# Mutating a nanobody against a bacterial nucleotidyltransferase domain

The target is a bacterial polymerase beta nucleotidyltransferase domain-containing protein.

Target sequence: MLQLREQDRHTLQATLARFPEVRRAWVFGSRAAGRARRASDIDLAIEAPALAPARWHDLIEALEQAPVIYRLDVIHLDTLDDPVLKQAILHNRTPL

Starting nanobody, numbered sequentially along the chain: EVQLVESGGGLVQAGGSLRLSCVASGISISNDKLAWYRQPPGNERDWVATIIDDLTFYADSVKGRFTVSRDNAKNTLYLQMNSLEPEDTATYYCWDSDNPIWGQGTLVTVSS

The two are predicted to dock like this:
Amino acid sequence: MLQLREQDRHTLQATLARFPEVRRAWVFGSRAAGRARRASDIDLAIEAPALAPARWHDLIEALEQAPVIYRLDVIHLDTLDDPVLKQAILHNRTPL
Amino acid sequence: EVQLVESGGGLVQAGGSLRLSCVASGISISNDKLAWYRQPPGNERDWVATIIDDLTFYADSVKGRFTVSRDNAKNTLYLQMNSLEPEDTATYYCWDSDNPIWGQGTLVTVSS
């Protein structure tokens, strides 16, 4: 299931809560599938259909400044133009 | 027509309390990410609070004084504001991230 410390989950949720454009956020990849290793990245997919590119930069900056020790790999789900990857994420994701 | 209508604003003395309401029509808000924002006179719109599912998040400036809540049966978002300060003076707006529209706002004026 979701392999994420509660402190990190809450920190990420609090960061994203500031952005009205973000509808939902999802964890995917190894942490969603229960295969995470100690140093695994946190893979996030952001559902934000109305998010402008400048606001995406603001969102990424806010996430990078969040006090989470793991590297974040963040994808804007609504603008992802890889339909195979998009379907894979939709199939194997967990609510942040 | 999809609408969000804020109400409950007014003039209040510092230390007082107000409860704001945001009634939604044309949509159900029961599973939506909802937020309150405020725009102080002459300034940009600032985030106040967000509710998603049963989780709530607050700006540092209001933490411990404001409480966001939702009544799904009444299709209404609330903001309980306690220990109001003059710096809380602003037009307050509700926001629905799942149906991205702004309400017209309700003015809160806190006098010293």

All structures and binding changes described here are computational predictions, and none has been measured.

## CDR3 and the target's Pro20 to Arg23 stretch

The first mutant carries D98Q in the nanobody's CDR3, and the modelled interface deteriorates. Asp98 forms a salt bridge with Arg23, on a strand of the target, whereas neutral Gln98 makes a main-chain hydrogen bond to it. The binder's Ser97 gains contact with the same arginine, while its Ile52 loses contact with target Arg24. The new contacts apparently cannot make up for the missing charge, and the starting design remains the baseline.

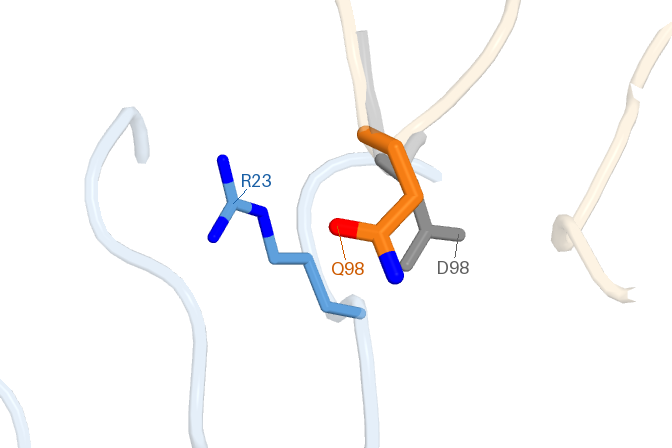
D98Q beside target Arg23, with the old side chain in gray, the new one in orange and target residues in blue. Each close-up shows one of several predicted models, with close polar atoms joined by dashes; the text follows the consensus of the predictions, so the two can differ.

Next door, S97T is predicted to destabilize the complex. Ser97 hydrogen bonds to the backbone of Pro20, in a target loop. Threonine keeps the hydroxyl and adds only a methyl group, yet the mutant cannot be placed reliably on the target. There may be little room here, though that is an inference without a trustworthy structure.

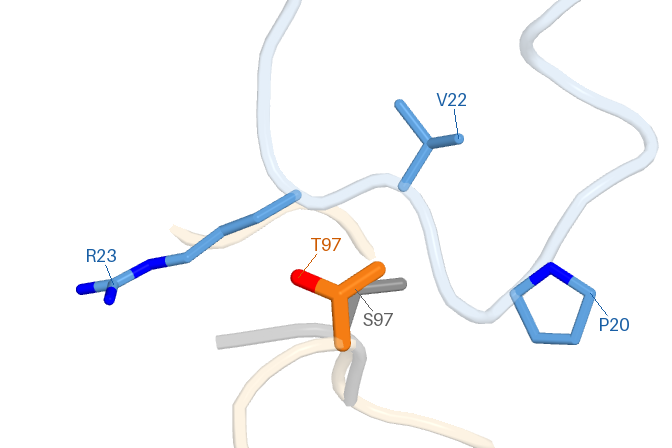
S97T laid onto the earlier design's pose, with target Pro20, Val22 and Arg23.

With S97K, the modelled interface deteriorates sharply. A long, positively charged chain replaces the small hydroxyl that reached the target's Pro20, and again no dependable binding arrangement emerges. Crowding would explain both substitutions, and repulsion from the target's nearby arginines could add to the cost of lysine. Ser97 stays.

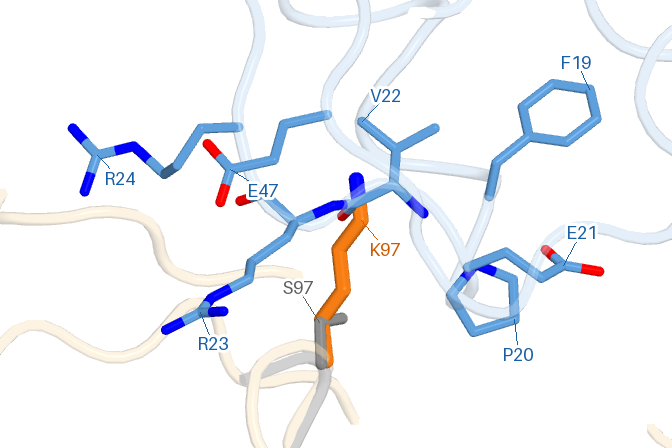
S97K laid onto the earlier design's pose, with target residues including Pro20, Glu21, Val22, Arg23 and Arg24.

## CDR1, CDR2 and the target's helical face

N31E, in CDR1, leaves the modelled interface essentially unchanged. Asn31 only grazes target Arg24, and Glu31 makes a main-chain hydrogen bond to it. The added carboxylate finds no salt bridge, which may be why it earns nothing. The mutation is not kept.

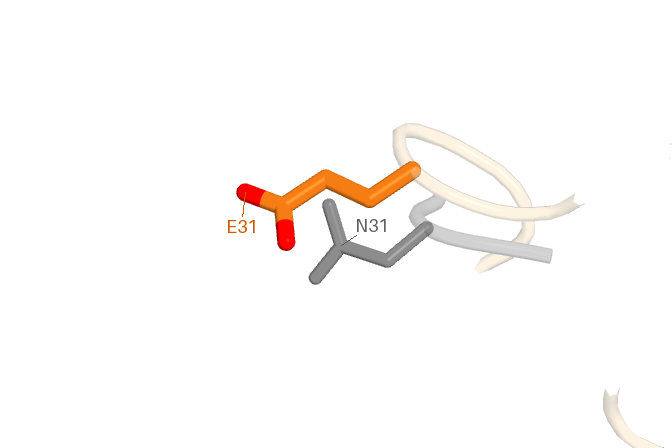
N31E, with no target residue close enough to be drawn.

L55E, in CDR2, is predicted to stabilize the complex. Leu55 merely brushes the target's Gln13, while Glu55 forms a salt bridge with Arg9 on the same helical face. A hydrophobic side chain with little to do has become an acid with a partner, which probably accounts for the gain. This mutant becomes the baseline.

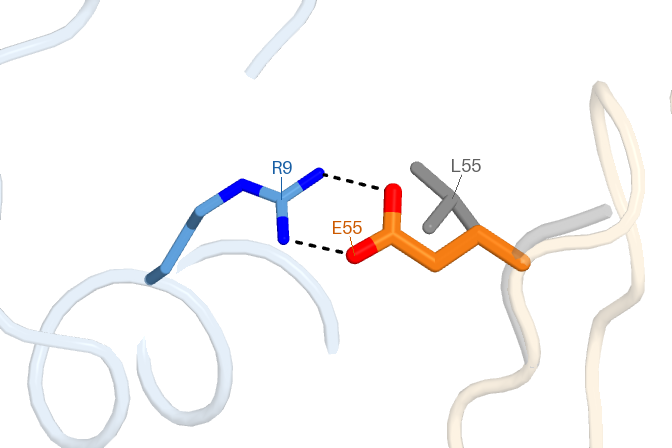
L55E with target Arg9, the old binder laid onto the new pose.

Back in CDR1, K33R makes the modelled interface deteriorate. In the new baseline, Lys33 hydrogen bonds to the backbone of target Val22. Arg33 does so too, and also reaches the backbone of Leu16 and rests against Val22. The contacts alone do not explain the loss, although the larger guanidinium group may be awkward to accommodate. Lysine is retained.

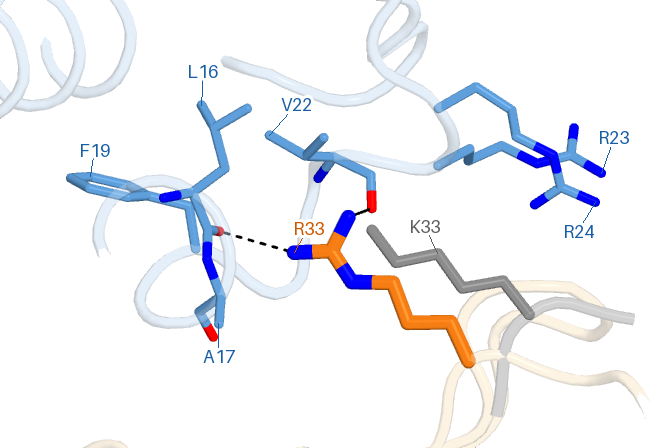
K33R among target Leu16, Ala17, Phe19, Val22, Arg23 and Arg24.

The CDR2 mutation Y58L makes no appreciable difference to the predicted complex. Tyr58 has only a glancing contact with the target's His10, and Leu58 has no consistent contact at all. The aromatic ring seems to contribute little to the interface, and the baseline stands.

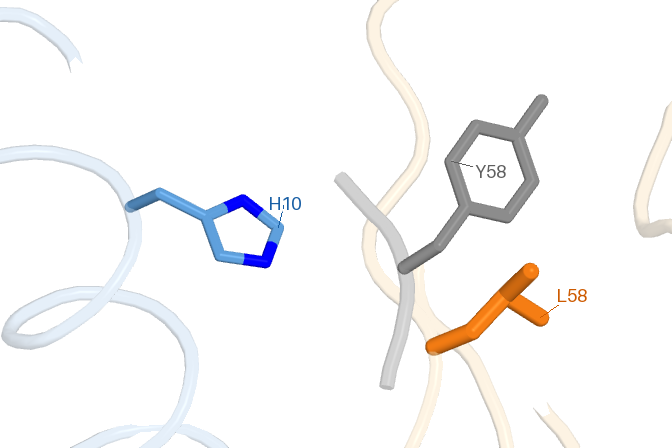
Y58L near target His10.

## CDR3 along the target's loop and strand

S97L is predicted to destabilize the complex severely. In this baseline, Ser97 lies lightly against target Pro20, Val22 and Arg23, and with leucine there is no reliable placement of the binder. Leucine is uncharged, so charge cannot be the common problem at this position. Threonine, lysine and leucine are all larger than serine, which points to limited space.

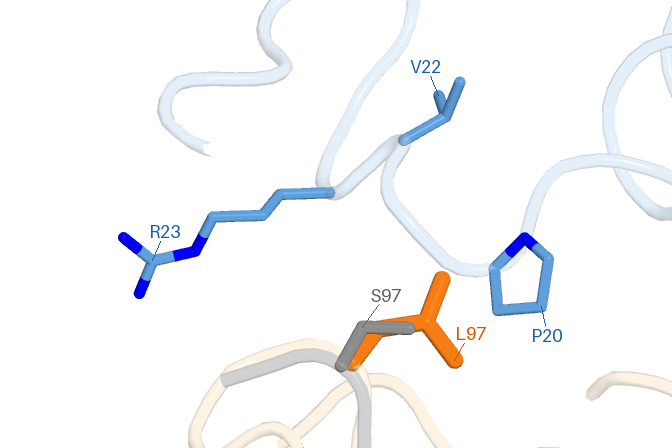
S97L laid onto the earlier design's pose, with target Pro20, Val22 and Arg23.

The modelled interface deteriorates with D98P. Asp98 now pairs with both Arg23 and Arg24 of the target, whereas Pro98 just skims Arg23. Elsewhere, the binder's Lys33 gains hydrogen bonds to the backbone of Leu16 and Phe19, and its Thr50 to that of Ala17, but these do not compensate. As with glutamine, losing the negative charge is the likely cause, and proline may also constrain the loop. Asp98 stays.

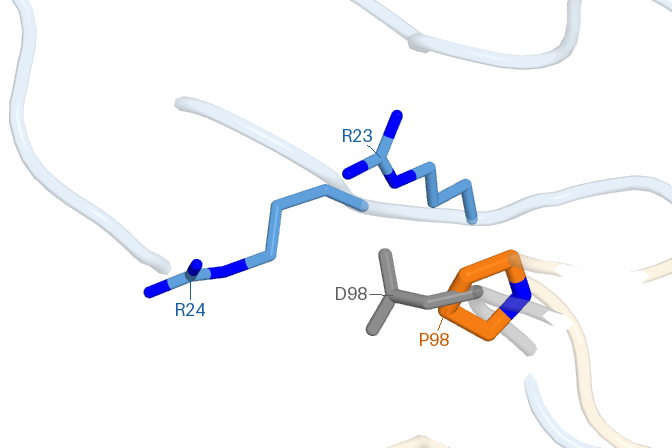
D98P beside target Arg23 and Arg24.

Two residues along, P100Q improves the modelled interface. Pro100 has no lasting contact with the target. Gln100 hydrogen bonds to the backbone of Pro20 and lies against Glu21 and Arg23, a role that suits a flexible side chain ending in an amide.

The effects spread to other binder residues. Ser97 gains hydrogen bonds to the backbone of target Val22 and Arg23, while Lys33 loses its bond to Val22 and Asp98 gives up its salt bridge with Arg23, keeping Arg24. The benefit could come from the glutamine itself, from freeing the loop of a proline, or both. The baseline now carries L55E/P100Q.

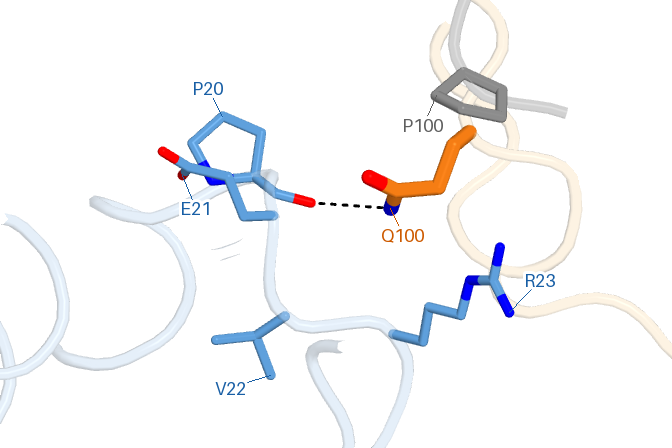
P100Q with target Pro20, Glu21, Val22 and Arg23.

## CDR1 and CDR2 around target Gln13 and Arg24

With N31A, the predicted stability of the complex holds steady. Asn31 makes a main-chain hydrogen bond to target Arg24 in this baseline, and Ala31 preserves it. Since asparagine, glutamate and alanine can all make this contact, the side chain appears to matter little. Asn31 is left in place.

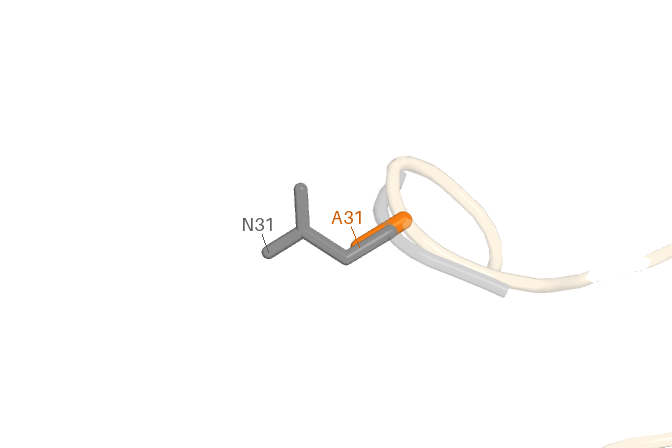
N31A, with no target residue near enough to be shown.

K33R, tried on the current baseline, is again predicted to destabilize the complex. Lys33 now rests against target Arg24, and Arg33 instead hydrogen bonds to the backbone of Val22. That bond brings no net benefit, perhaps because a bulkier cation fits poorly so near the target's own arginines. The mutation is dropped.

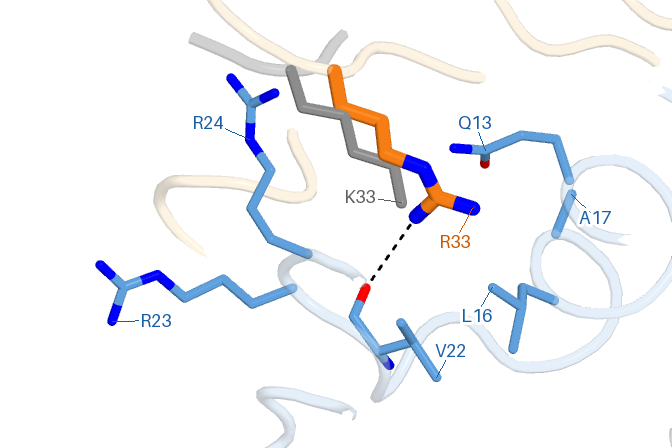
K33R among target Gln13, Leu16, Ala17, Val22, Arg23 and Arg24.

In CDR2, F57Y has a neutral effect on the modelled interface. Phe57 sits against His10 and Gln13 on the target's helix, and Tyr57 does the same. The shared ring presumably does the work, with no new partner for the hydroxyl. The baseline keeps phenylalanine.

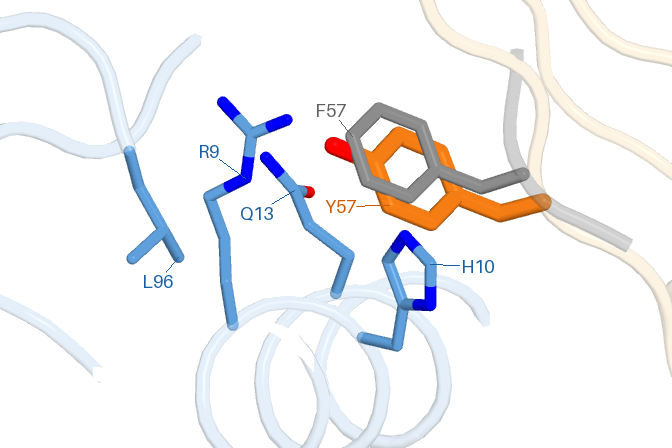
F57Y with target Arg9, His10, Gln13 and Leu96.

I52M, also in CDR2, neither stabilizes nor destabilizes the predicted complex. Ile52 is only marginally in touch with target Gln13 and Arg24, while the longer Met52 settles against Arg24. The closer contact yields no clear gain, so it is not carried forward.

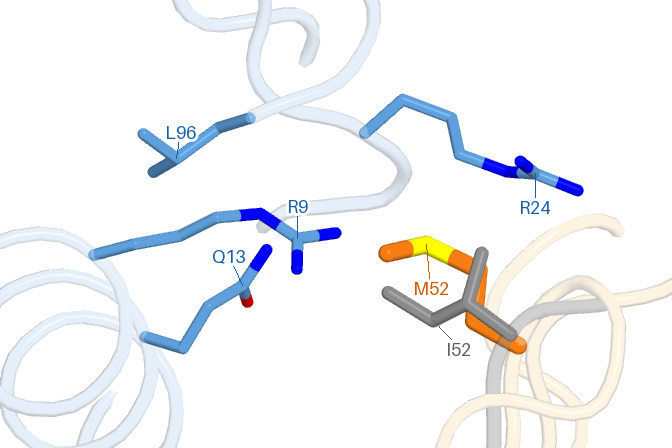
I52M with target Arg9, Gln13, Arg24 and Leu96.

K33Y causes a large deterioration of the modelled interface. The flexible lysine that lay against target Arg24 gives way to a broad, rigid ring, and no credible docked arrangement is found. Together with the arginine results, this suggests that position 33 has trouble accepting bulk.

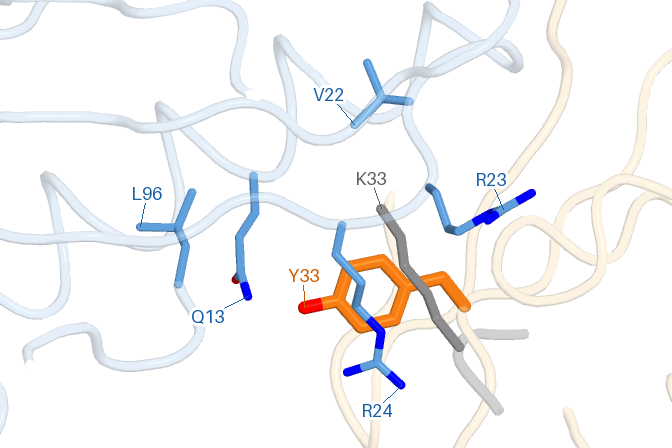
K33Y with target Gln13, Val22, Arg23, Arg24 and Leu96.

K33N leaves the predicted complex about as stable as the baseline. Asn33 makes only faint contact with target Arg23 and Arg24, in place of lysine's firmer contact with Arg24, and the binder's Ser97 loses its hydrogen bond to Val22. A positive charge therefore seems dispensable here, and size best explains the substitutions tried. With nothing gained, Lys33 remains.

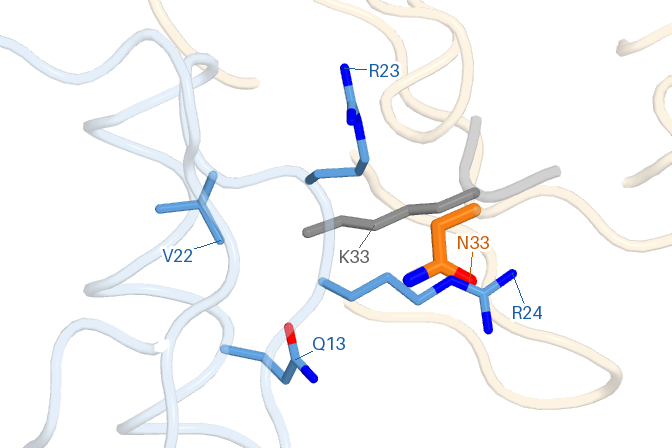
K33N with target Gln13, Val22, Arg23 and Arg24.

## Contacts at target His10 and the arginine pair

The modelled interface is much the same after Y58F. The binder's Tyr58 now makes a main-chain hydrogen bond to target His10, and Phe58 keeps it. Removing the hydroxyl costs nothing evident, in line with the earlier tolerance of leucine. The baseline is unchanged.

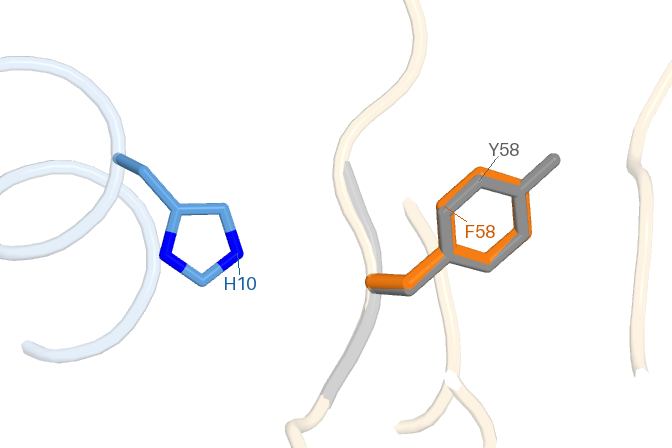
Y58F near target His10.

D98Y, in CDR3, is predicted to destabilize the complex. Tyr98 lies against target Arg23 and Arg24 and makes a main-chain hydrogen bond to Arg23, but the salt bridge from Asp98 to Arg24 is gone. The binder's Asn31 also loses its bond to Arg24. Aromatic rings often pair well with arginine, yet all the uncharged replacements tried here fall short, suggesting that the charge is what counts. Asp98 is kept.

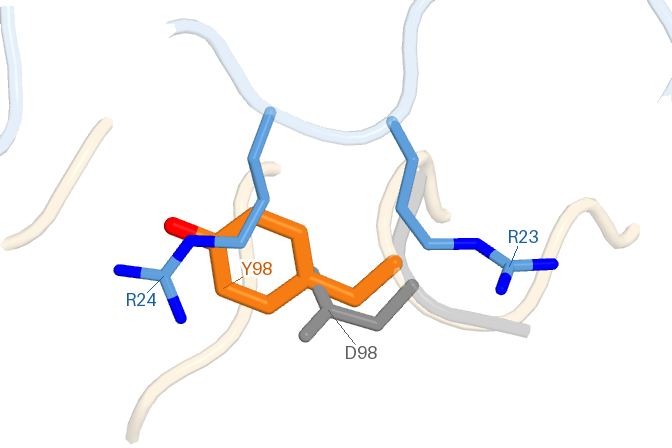
D98Y beside target Arg23 and Arg24.

## The interface as a whole

The best design is the L55E/P100Q double mutant. Its modelled interface is greatly improved over the starting one, although the predicted structure carries only moderate confidence.

Final sequence: EVQLVESGGGLVQAGGSLRLSCVASGISISNDKLAWYRQPPGNERDWVATIIDDETFYADSVKGRFTVSRDNAKNTLYLQMNSLEPEDTATYYCWDSDNQIWGQGTLVTVSS

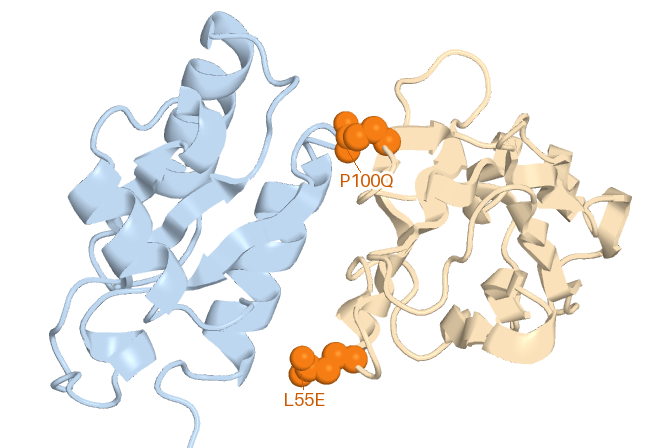
The final complex, with the target in pale blue, the binder in pale orange and the side chains that differ from the start as orange spheres.

The predictions favor an acidic residue at each end of this site: binder Glu55 for target Arg9, and binder Asp98 for Arg24. Glu55 is beneficial even though the target's like-charged Glu6 lies close by. Along the target's Pro20 to Arg23 stretch, they favor polar side chains that can hydrogen bond to exposed backbone, with a small serine at binder position 97 and a longer glutamine at 100.

Aromatic residues cover the surface between these contacts. The binder's Phe57 meets target His10 and Gln13, where tyrosine serves equally well. Its Trp47 lies against Ala14 and Ala17, while Tyr37, Trp95 and Trp102 gather around Pro20, and Tyr37 also hydrogen bonds to the backbone of Ala17. Those tryptophans and Tyr37 are never mutated, so their importance is inferred from the structure alone.

Binder positions 31, 52 and 58 tolerate the substitutions tried without a predicted gain, and position 33 accepts lysine or the smaller asparagine. The predictions argue against enlarging Ser97, putting arginine or tyrosine at 33, or giving up the negative charge at 98, even when the replacement makes new contacts.